User: The target is the phosphotyrosine protein phosphatase I domain-containing protein from Bacteroidaceae.

Target sequence: MITEQYVSFGTAKLLKKAGFDEVCATFYSSKEGAPVLLHSRNSELEKKHYSRPTQALAARWLREVHGLNISACFNSNTYKSAVKGWFYMREDTNRNDPDSVYCDIQDYESYEAAFEAGLQKALKLIIKNKEQ

Starting minibinder: SGDVEAYLAAAEAGELDIVYEAMEAAQERDDELKEMIAETKAKIEEGPSEELEEEYEDLKEELRSLRKDYVRMTRAVRAAKEAAQ

Folding the sequences together gives this model.
């Protein structure tokens, strides 16, 4: 079954800490519990409740608000190898030089796993810059 | 590295066969680097040294650069095909 991909609980926590405040249809009230159906934004939620966007919405926010584009890239060497995987790429859309692009060396079993890792890394960089 | 700029120029000139060959070589090198990185990491875990740590970081940087070059070549080929239409 194919369904929309939502960010993980850990990524949702990072999103809130990074300042994400867009309206979402659901939120996490706990790590293990079912998402709560309530249209809301992080600024309206309890301290330990976290908006639960799709990966697409989180990625769009990173791109539009922070100029960071996240992509999941298929490892093209799989046609000759038994090992298949995806890695993430992050691009600074405000720069025009080779240093504006980062490609991770970690391979993941799915597009969504690589993408999630890319989201988390971008968010951690944003949080680190805010705490300086 | 320096060679990627030549392949990007070749793509703009419509010389796609040479770019495809470079992309295939990059795929093979990607596999080689992943294996070398894993081997170097295992050696460090058994007995770290400054030389092994430096080799480990150099291999990782080479793989990052290789993947950036591959993505750039893929995009250049796509752009060249669109321009030919």
């Amino acid at each position: 079954m194919i369904t929309e991909q939502y960010v993980s609980f850990g990524t949702a926590k990072l999103l809130k800490k990074a300042g994400f405040d867009e309206v979402c249809a659901t939120f996490y009230s706990s790590k293990e519990g079912a998402p709560v159906l309530l249209h809301s934004r992080n600024s309206e939620l309890e301290k330990k409740h976290y908006s639960r966007p799709t990966q697409a919405l989180a990625a769009r926010w990173l791109r539009e608000v922070h100029g960071l584009n996240i992509s999941a890239c298929f490892n093209s060497n799989t046609y000759k190898s038994a090992v298949k995987g995806w890695f993430y790429m992050r691009e600074d859309t405000n720069r025009n030089d080779p240093d504006s692009v980062y490609c991770d060396i970690q391979d993941y079993e799915s597009y969504e796993a690589a993408f999630e890792a890319g989201l988390q890394k971008a968010l951690k960089l944003i949080i680190k810059n805010k705490e300086q | 590295s320096g060679d990627v700029e030549a392949y990007l120029a070749a793509a703009e000139a419509g010389e796609l066969d040479i770019v495809y060959e470079a992309m295939e070589a990059a795929q093979e090198r990607d596999d080689e680097l992943k294996e070398m990185i894993a081997e170097t990491k295992a050696k460090i875990e058994e007995g770290p040294s400054e030389e092994l740590e430096e080799e480990y970081e150099d291999l990782k940087e080479e793989l990052r650069s290789l993947r950036k070059d591959y993505v750039r070549m893929t995009r250049a080929v796509r752009a060249a095909k669109e321009a030919a239409q």

Every structure and binding outcome here comes from computation, not from experiment.

Does the D31K, K60R mutant outperform the starting design?

Expert: No, predicted binding is on par. On the binder's second helix, D31 hydrogen-bonds to target N77. Lysine only grazes that residue, but binder D30 takes over the bond, which may compensate. On the third helix, R60 rests against target I105 as K60 did. Binder E24 loses its hydrogen bond to target Y79, and binder Q27 its packing there. The start remains the working design.

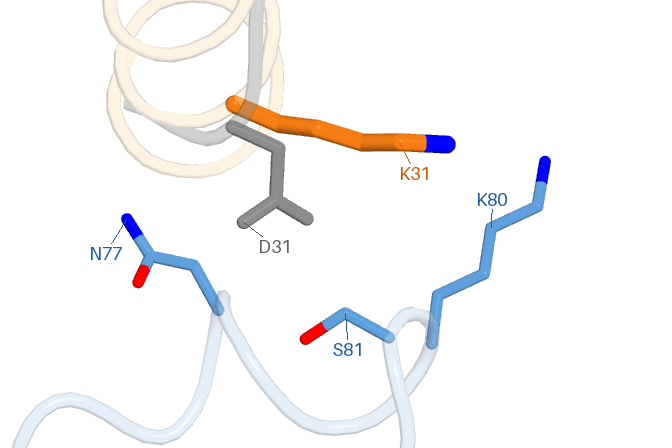
D31K near target N77, K80 and S81, with the old side chain gray, the new one orange and target residues blue. Each close-up shows one of several predicted models, with close polar atoms joined by dashes; a bond that most other predictions lack is treated as absent in the text.

User: Does the R64H, V71A mutant gain or lose affinity?

Expert: It is predicted to lose affinity. Binder R64 lies against target Y102 and I105, and V71 touches M89 on a target strand. Both replacements are shorter and may leave those surfaces uncovered, but the mutant cannot be placed reliably, so its contacts are unknown.

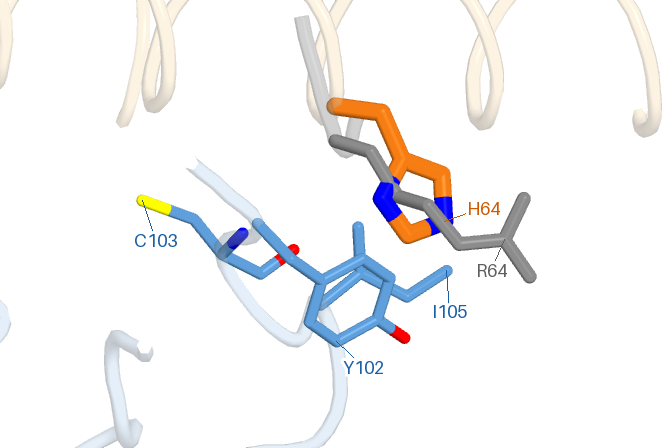
R64H beside target Y102, C103 and I105.

User: Would E24S with R67I make a stronger or weaker binder?

Expert: Weaker, by prediction, with no dependable binding geometry. Binder E24 touches and hydrogen-bonds to target Y79. R67 does much more: it contacts target F87, C103 and I105, hydrogen-bonds to the backbone of D104 and I105, and forms a salt bridge with D107. Isoleucine can make none of those polar links, so it is the likelier cause.

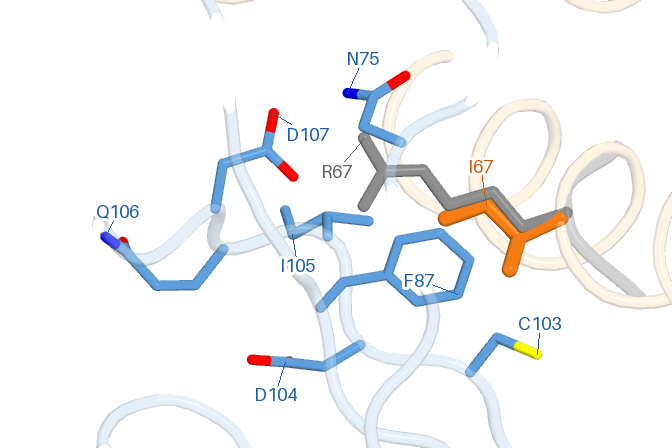
R67I laid onto the working design's pose, near target F87, C103, D104, I105 and D107.

User: Is K34R with R67L an improvement?

Expert: No, it is expected to underperform, and its position on the target is uncertain. Binder K34 and R67 both pair with target D107. Arginine at 34 keeps the charge, whereas leucine at 67 offers only a nonpolar surface, which again suggests that this site needs a charged, hydrogen-bonding tip.

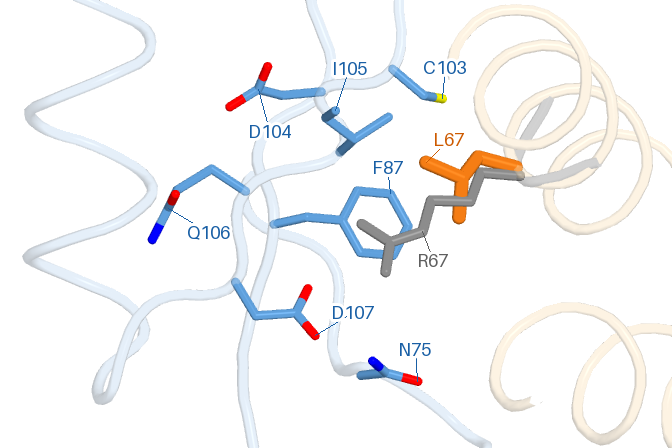
R67L overlaid on the working design's pose, among target F87, C103, I105 and D107.

User: What happens to affinity with R67F and Y70T?

Expert: Computed affinity falls, and no clear complex emerges. A phenylalanine ring might suit target F87, but it cannot replace the bonds from binder R67 to the D104–D107 loop. Binder Y70 has no consistent target contact, so any cost of threonine there is unexplained.

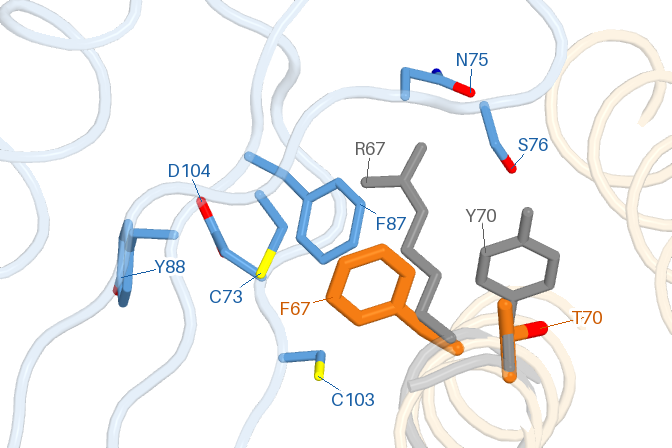
R67F and Y70T superimposed on the working design's pose, near target C73, N75, F87 and C103.

User: Would K60F with Y70N bind more strongly or more weakly?

Expert: More weakly, in the prediction, and without a settled placement. Binder K60 leans on target I105, and a rigid ring may fit there less well than flexible lysine or arginine. Alternatively, binder Y70 may support the binder's own fold. The pair does not separate these possibilities.

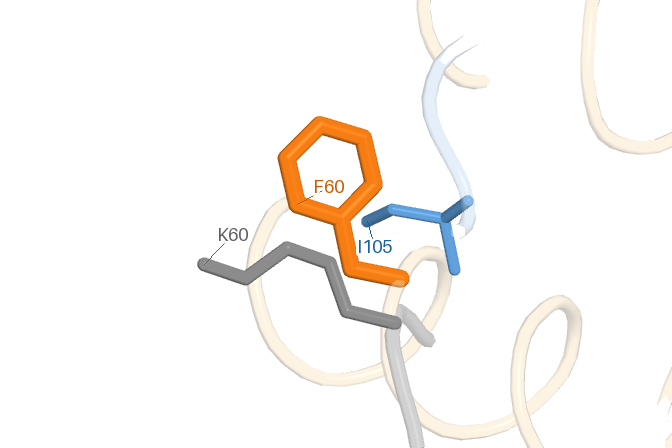
K60F next to target I105.

User: Does the R67N, Y70L mutant beat the working design?

Expert: No, it is predicted to do worse, with its docking unresolved. Asparagine can hydrogen-bond, but it is neutral and probably too short to reach the target backbone and D107 as binder R67 does. Polarity alone seems insufficient, although the loss of binder Y70 clouds that inference.

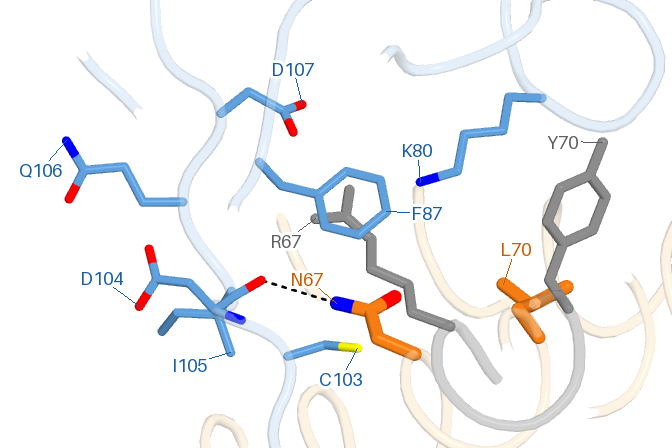
R67N and Y70L, with target F87, C103, D104, I105 and D107.

User: Is affinity gained or lost with E24T and D30A?

Expert: Neither; predicted affinity is conserved. Threonine gives up binder E24's contacts with target Y79, and alanine removes binder D30's faint touch on target N75. Binder Q27 also slips off Y79, and R67 loses its packing against target I105. E24 and D30 therefore look dispensable, and the working design stays unchanged.

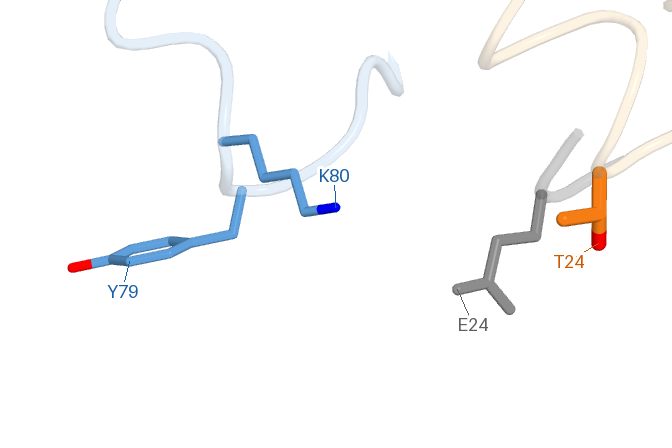
E24T near target Y79 and K80.

User: Would K68N with R75I strengthen or weaken binding?

Expert: The prediction is weaker binding, with no trustworthy arrangement of the chains. Binder K68 stretches across target V101 and C103 to hydrogen-bond with the P98 backbone, while binder R75 forms a salt bridge with target E91. Asparagine shortens the first reach and isoleucine removes the charge needed for the second, so either could matter.

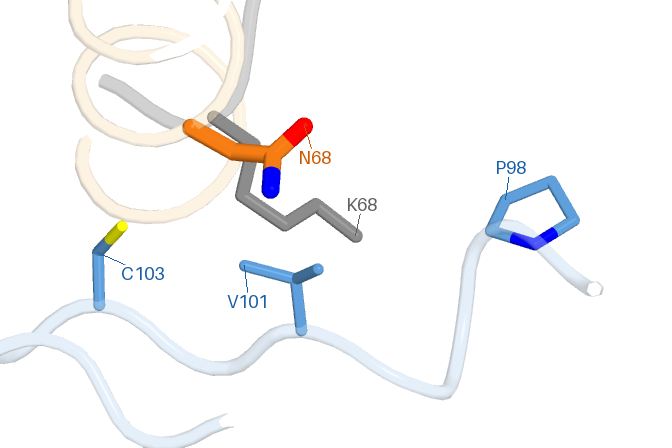
K68N facing target P98, V101 and C103.

User: Does the E28R, K81E mutant outperform the working design?

Expert: Yes, it is predicted to bind better, and it becomes the working design. The contacts do not explain why. Neither binder position engages the target consistently before or after, and binder E24's hydrogen bond and Q27's packing with target Y79 both disappear. The two charge reversals could act through longer-range electrostatics or helix stability.

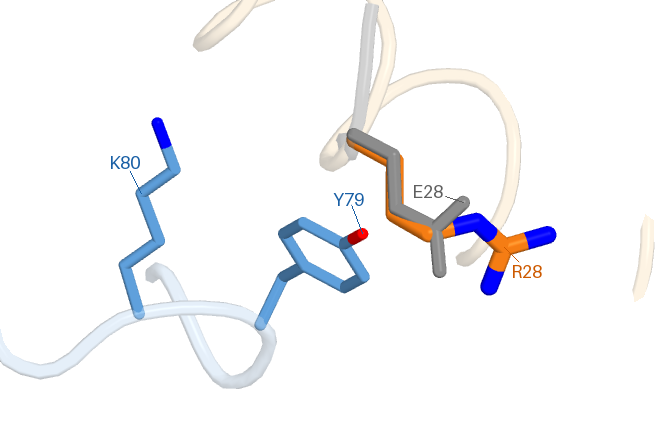
E28R in the vicinity of target Y79 and K80.

User: Does combining K68L, V71I and R75K gain or lose affinity?

Expert: It loses a great deal of predicted affinity, and the complex is poorly defined. Leucine cannot make binder K68's hydrogen bond to target P98. Isoleucine adds bulk where V71 meets target M89, and lysine has less reach than R75 toward target E91. These neighbors on the third helix change together, so no single one can be blamed.

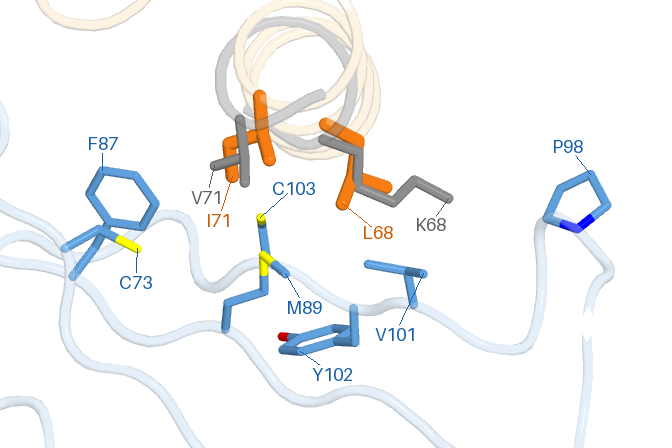
K68L and V71I, with target F87, M89, P98, V101 and C103.

User: Would R67K, K68R and R75D give a stronger or weaker binder?

Expert: Far weaker, as modelled, and the new contacts cannot be determined. Lysine keeps binder R67's charge but lacks the broad guanidinium group that bonds to several partners. Aspartate at binder 75 would put a negative charge near target E91, replacing a salt bridge with likely repulsion. K68R preserves charge, and its own effect cannot be read here.

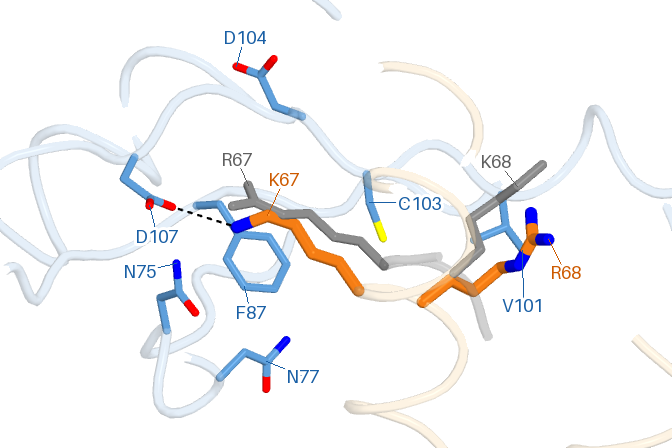
R67K and K68R near target F87, V101, C103, D104 and D107.

User: Is the Q27L, L63I mutant better than the working design?

Expert: No, it is expected to underperform badly, with no reliable fit to the target. Binder Q27 hydrogen-bonds to target S76, which leucine cannot do. Binder L63 sits against target I105, and isoleucine keeps that nonpolar character while changing shape. Losing the polar link to the loop is a plausible cause, though not an isolated one.

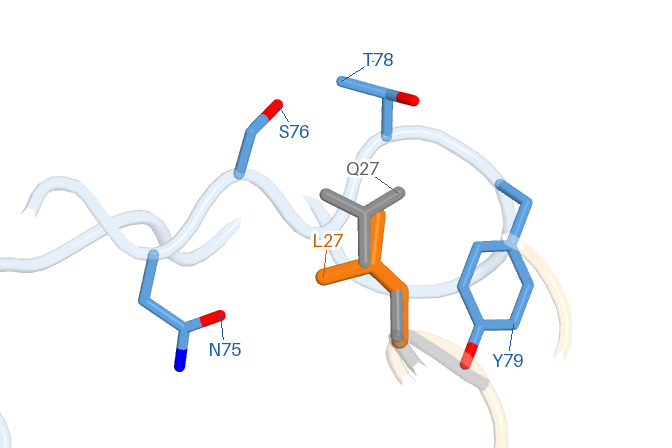
Q27L beside target N75, S76, T78 and Y79.

User: How does affinity respond to L63F, R64W and K68E?

Expert: Predicted affinity drops sharply, and the binding mode becomes uncertain. Binder L63 and R64 both touch target I105, with R64 also meeting Y102, so two large rings may crowd that patch. Glutamate at binder 68 cannot donate lysine's hydrogen bond to target P98, and it brings negative charge toward target D99.

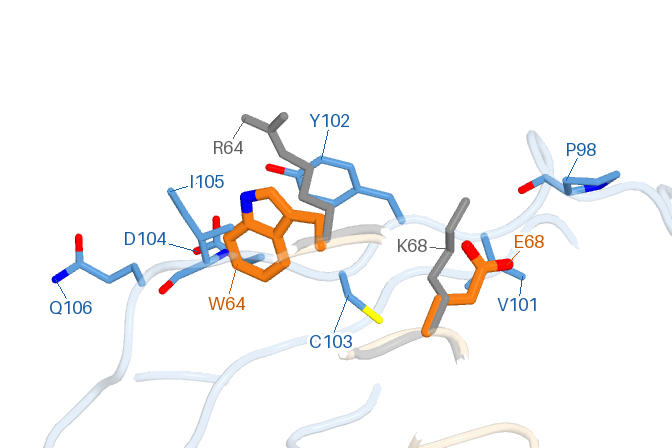
R64W and K68E placed on the working design's pose, near target P98, V101, Y102, C103 and I105.

User: Would you call the D31V, K68R mutant stronger or weaker?

Expert: Stronger, by prediction, and both substitutions enter the working design. Binder D31 only skims target N77 and Y79, whereas valine settles against Y79, a natural partner for a nonpolar side chain. Binder R68 keeps the hydrogen bond to the P98 backbone and the contact with V101, trades packing against C103 for P98, and adds a salt bridge with target D99.

Binder Q27 also gains a backbone hydrogen bond with target N77, and binder R64 a hydrogen bond to target Y102. Either substitution could drive the gain, but K68R now looks an unlikely cause of the earlier loss alongside R67K and R75D.

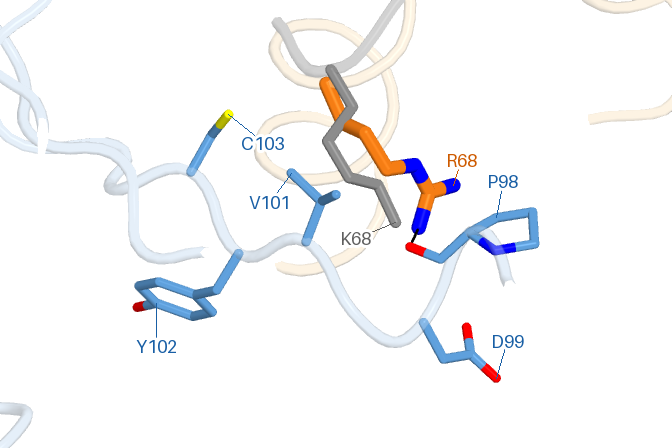
K68R among target P98, D99, V101, Y102 and C103.

User: Does a mutant with A26Y, L63V and R78E outperform that design?

Expert: Yes, it is computed to bind better, and all three are carried forward. Binder V63 still touches target I105, while positions 26 and 78 make no lasting target contact before or after. Elsewhere, binder K34 gains a hydrogen bond to the I105 backbone, E35 pairs with target K80, and V71 reaches target F87. The smaller valine might let the helices settle closer, though the credit cannot be divided. Its acceptance also points toward Q27L as the problem in the Q27L, L63I pair.

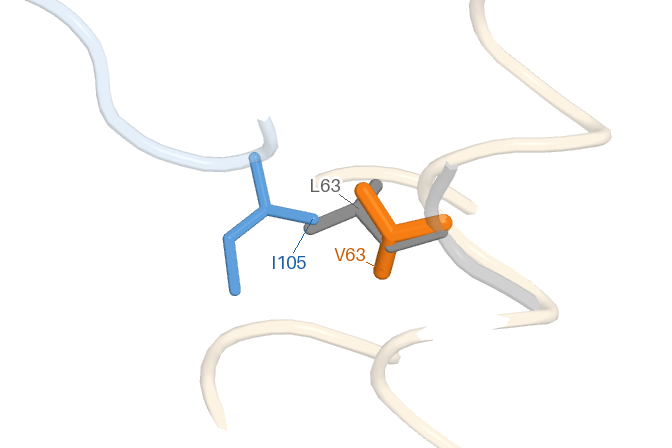
L63V beside target I105.

User: Do S65A and T74E gain or lose affinity?

Expert: The mutant gains predicted affinity and becomes the working design. Neither third-helix position holds a target contact with its old or new residue, so the interface offers no explanation. Alanine and glutamate generally favor helices more than serine and threonine do, which might steady the helix carrying most of the contacts.

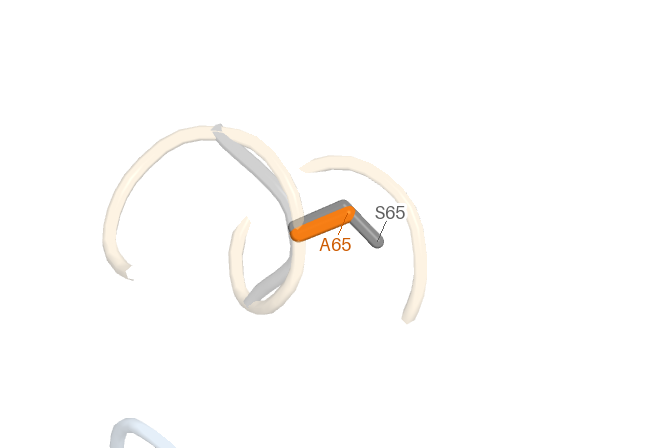
S65A, with no target residue close enough to be drawn.

User: Which design is best overall?

Expert: This latest one, which carries A26Y, E28R, D31V, L63V, S65A, K68R, T74E, R78E and K81E. It is predicted to bind far better than the start, with a confidently modelled interface.

Final sequence: SGDVEAYLAAAEAGELDIVYEAMEAYQRRDVELKEMIAETKAKIEEGPSEELEEEYEDLKEEVRALRRDYVRMERAVEAAEEAAQ

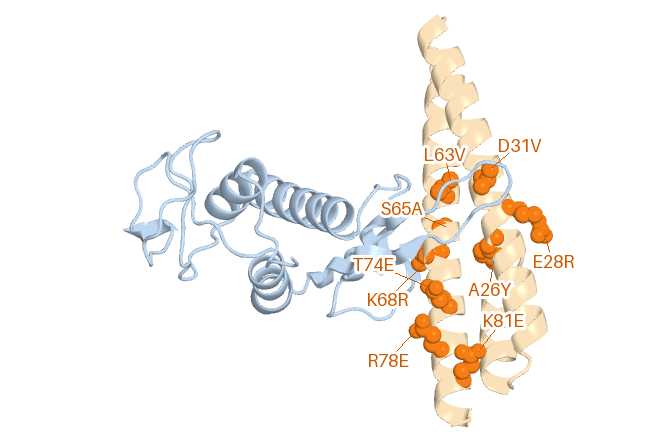
The whole final complex, with the target pale blue, the binder pale orange and side chains that differ from the start as orange spheres.

User: What does this target want from a binder?

Expert: The predictions favor long, positively charged side chains along the binder's third helix. R67 is central, covering target F87, C103 and I105 while bonding to the loop backbone and D107. R68 pairs with target D99, R75 with E91, and R64 hydrogen-bonds to Y102. Between them, modest nonpolar residues suit the exposed hydrophobic patches: V63 against target I105, and V71 against F87 and M89. Lysine or arginine at binder 60 also meets I105.

On the second helix, the predictions favor polar Q27 for target S76 and N77, V31 and R28 against Y79, K34 for D107 and the I105 backbone, and E35 for K80. Binder E24 and D30 appear replaceable, and positions without target contacts are worth varying.

They disfavor replacing R67 or Y70, removing Q27's hydrogen bonding, putting large rings at 60, 63 or 64, and removing or reversing the positive charge at 68 or 75. Each of those warnings comes from combined substitutions, so the individual costs remain inferred.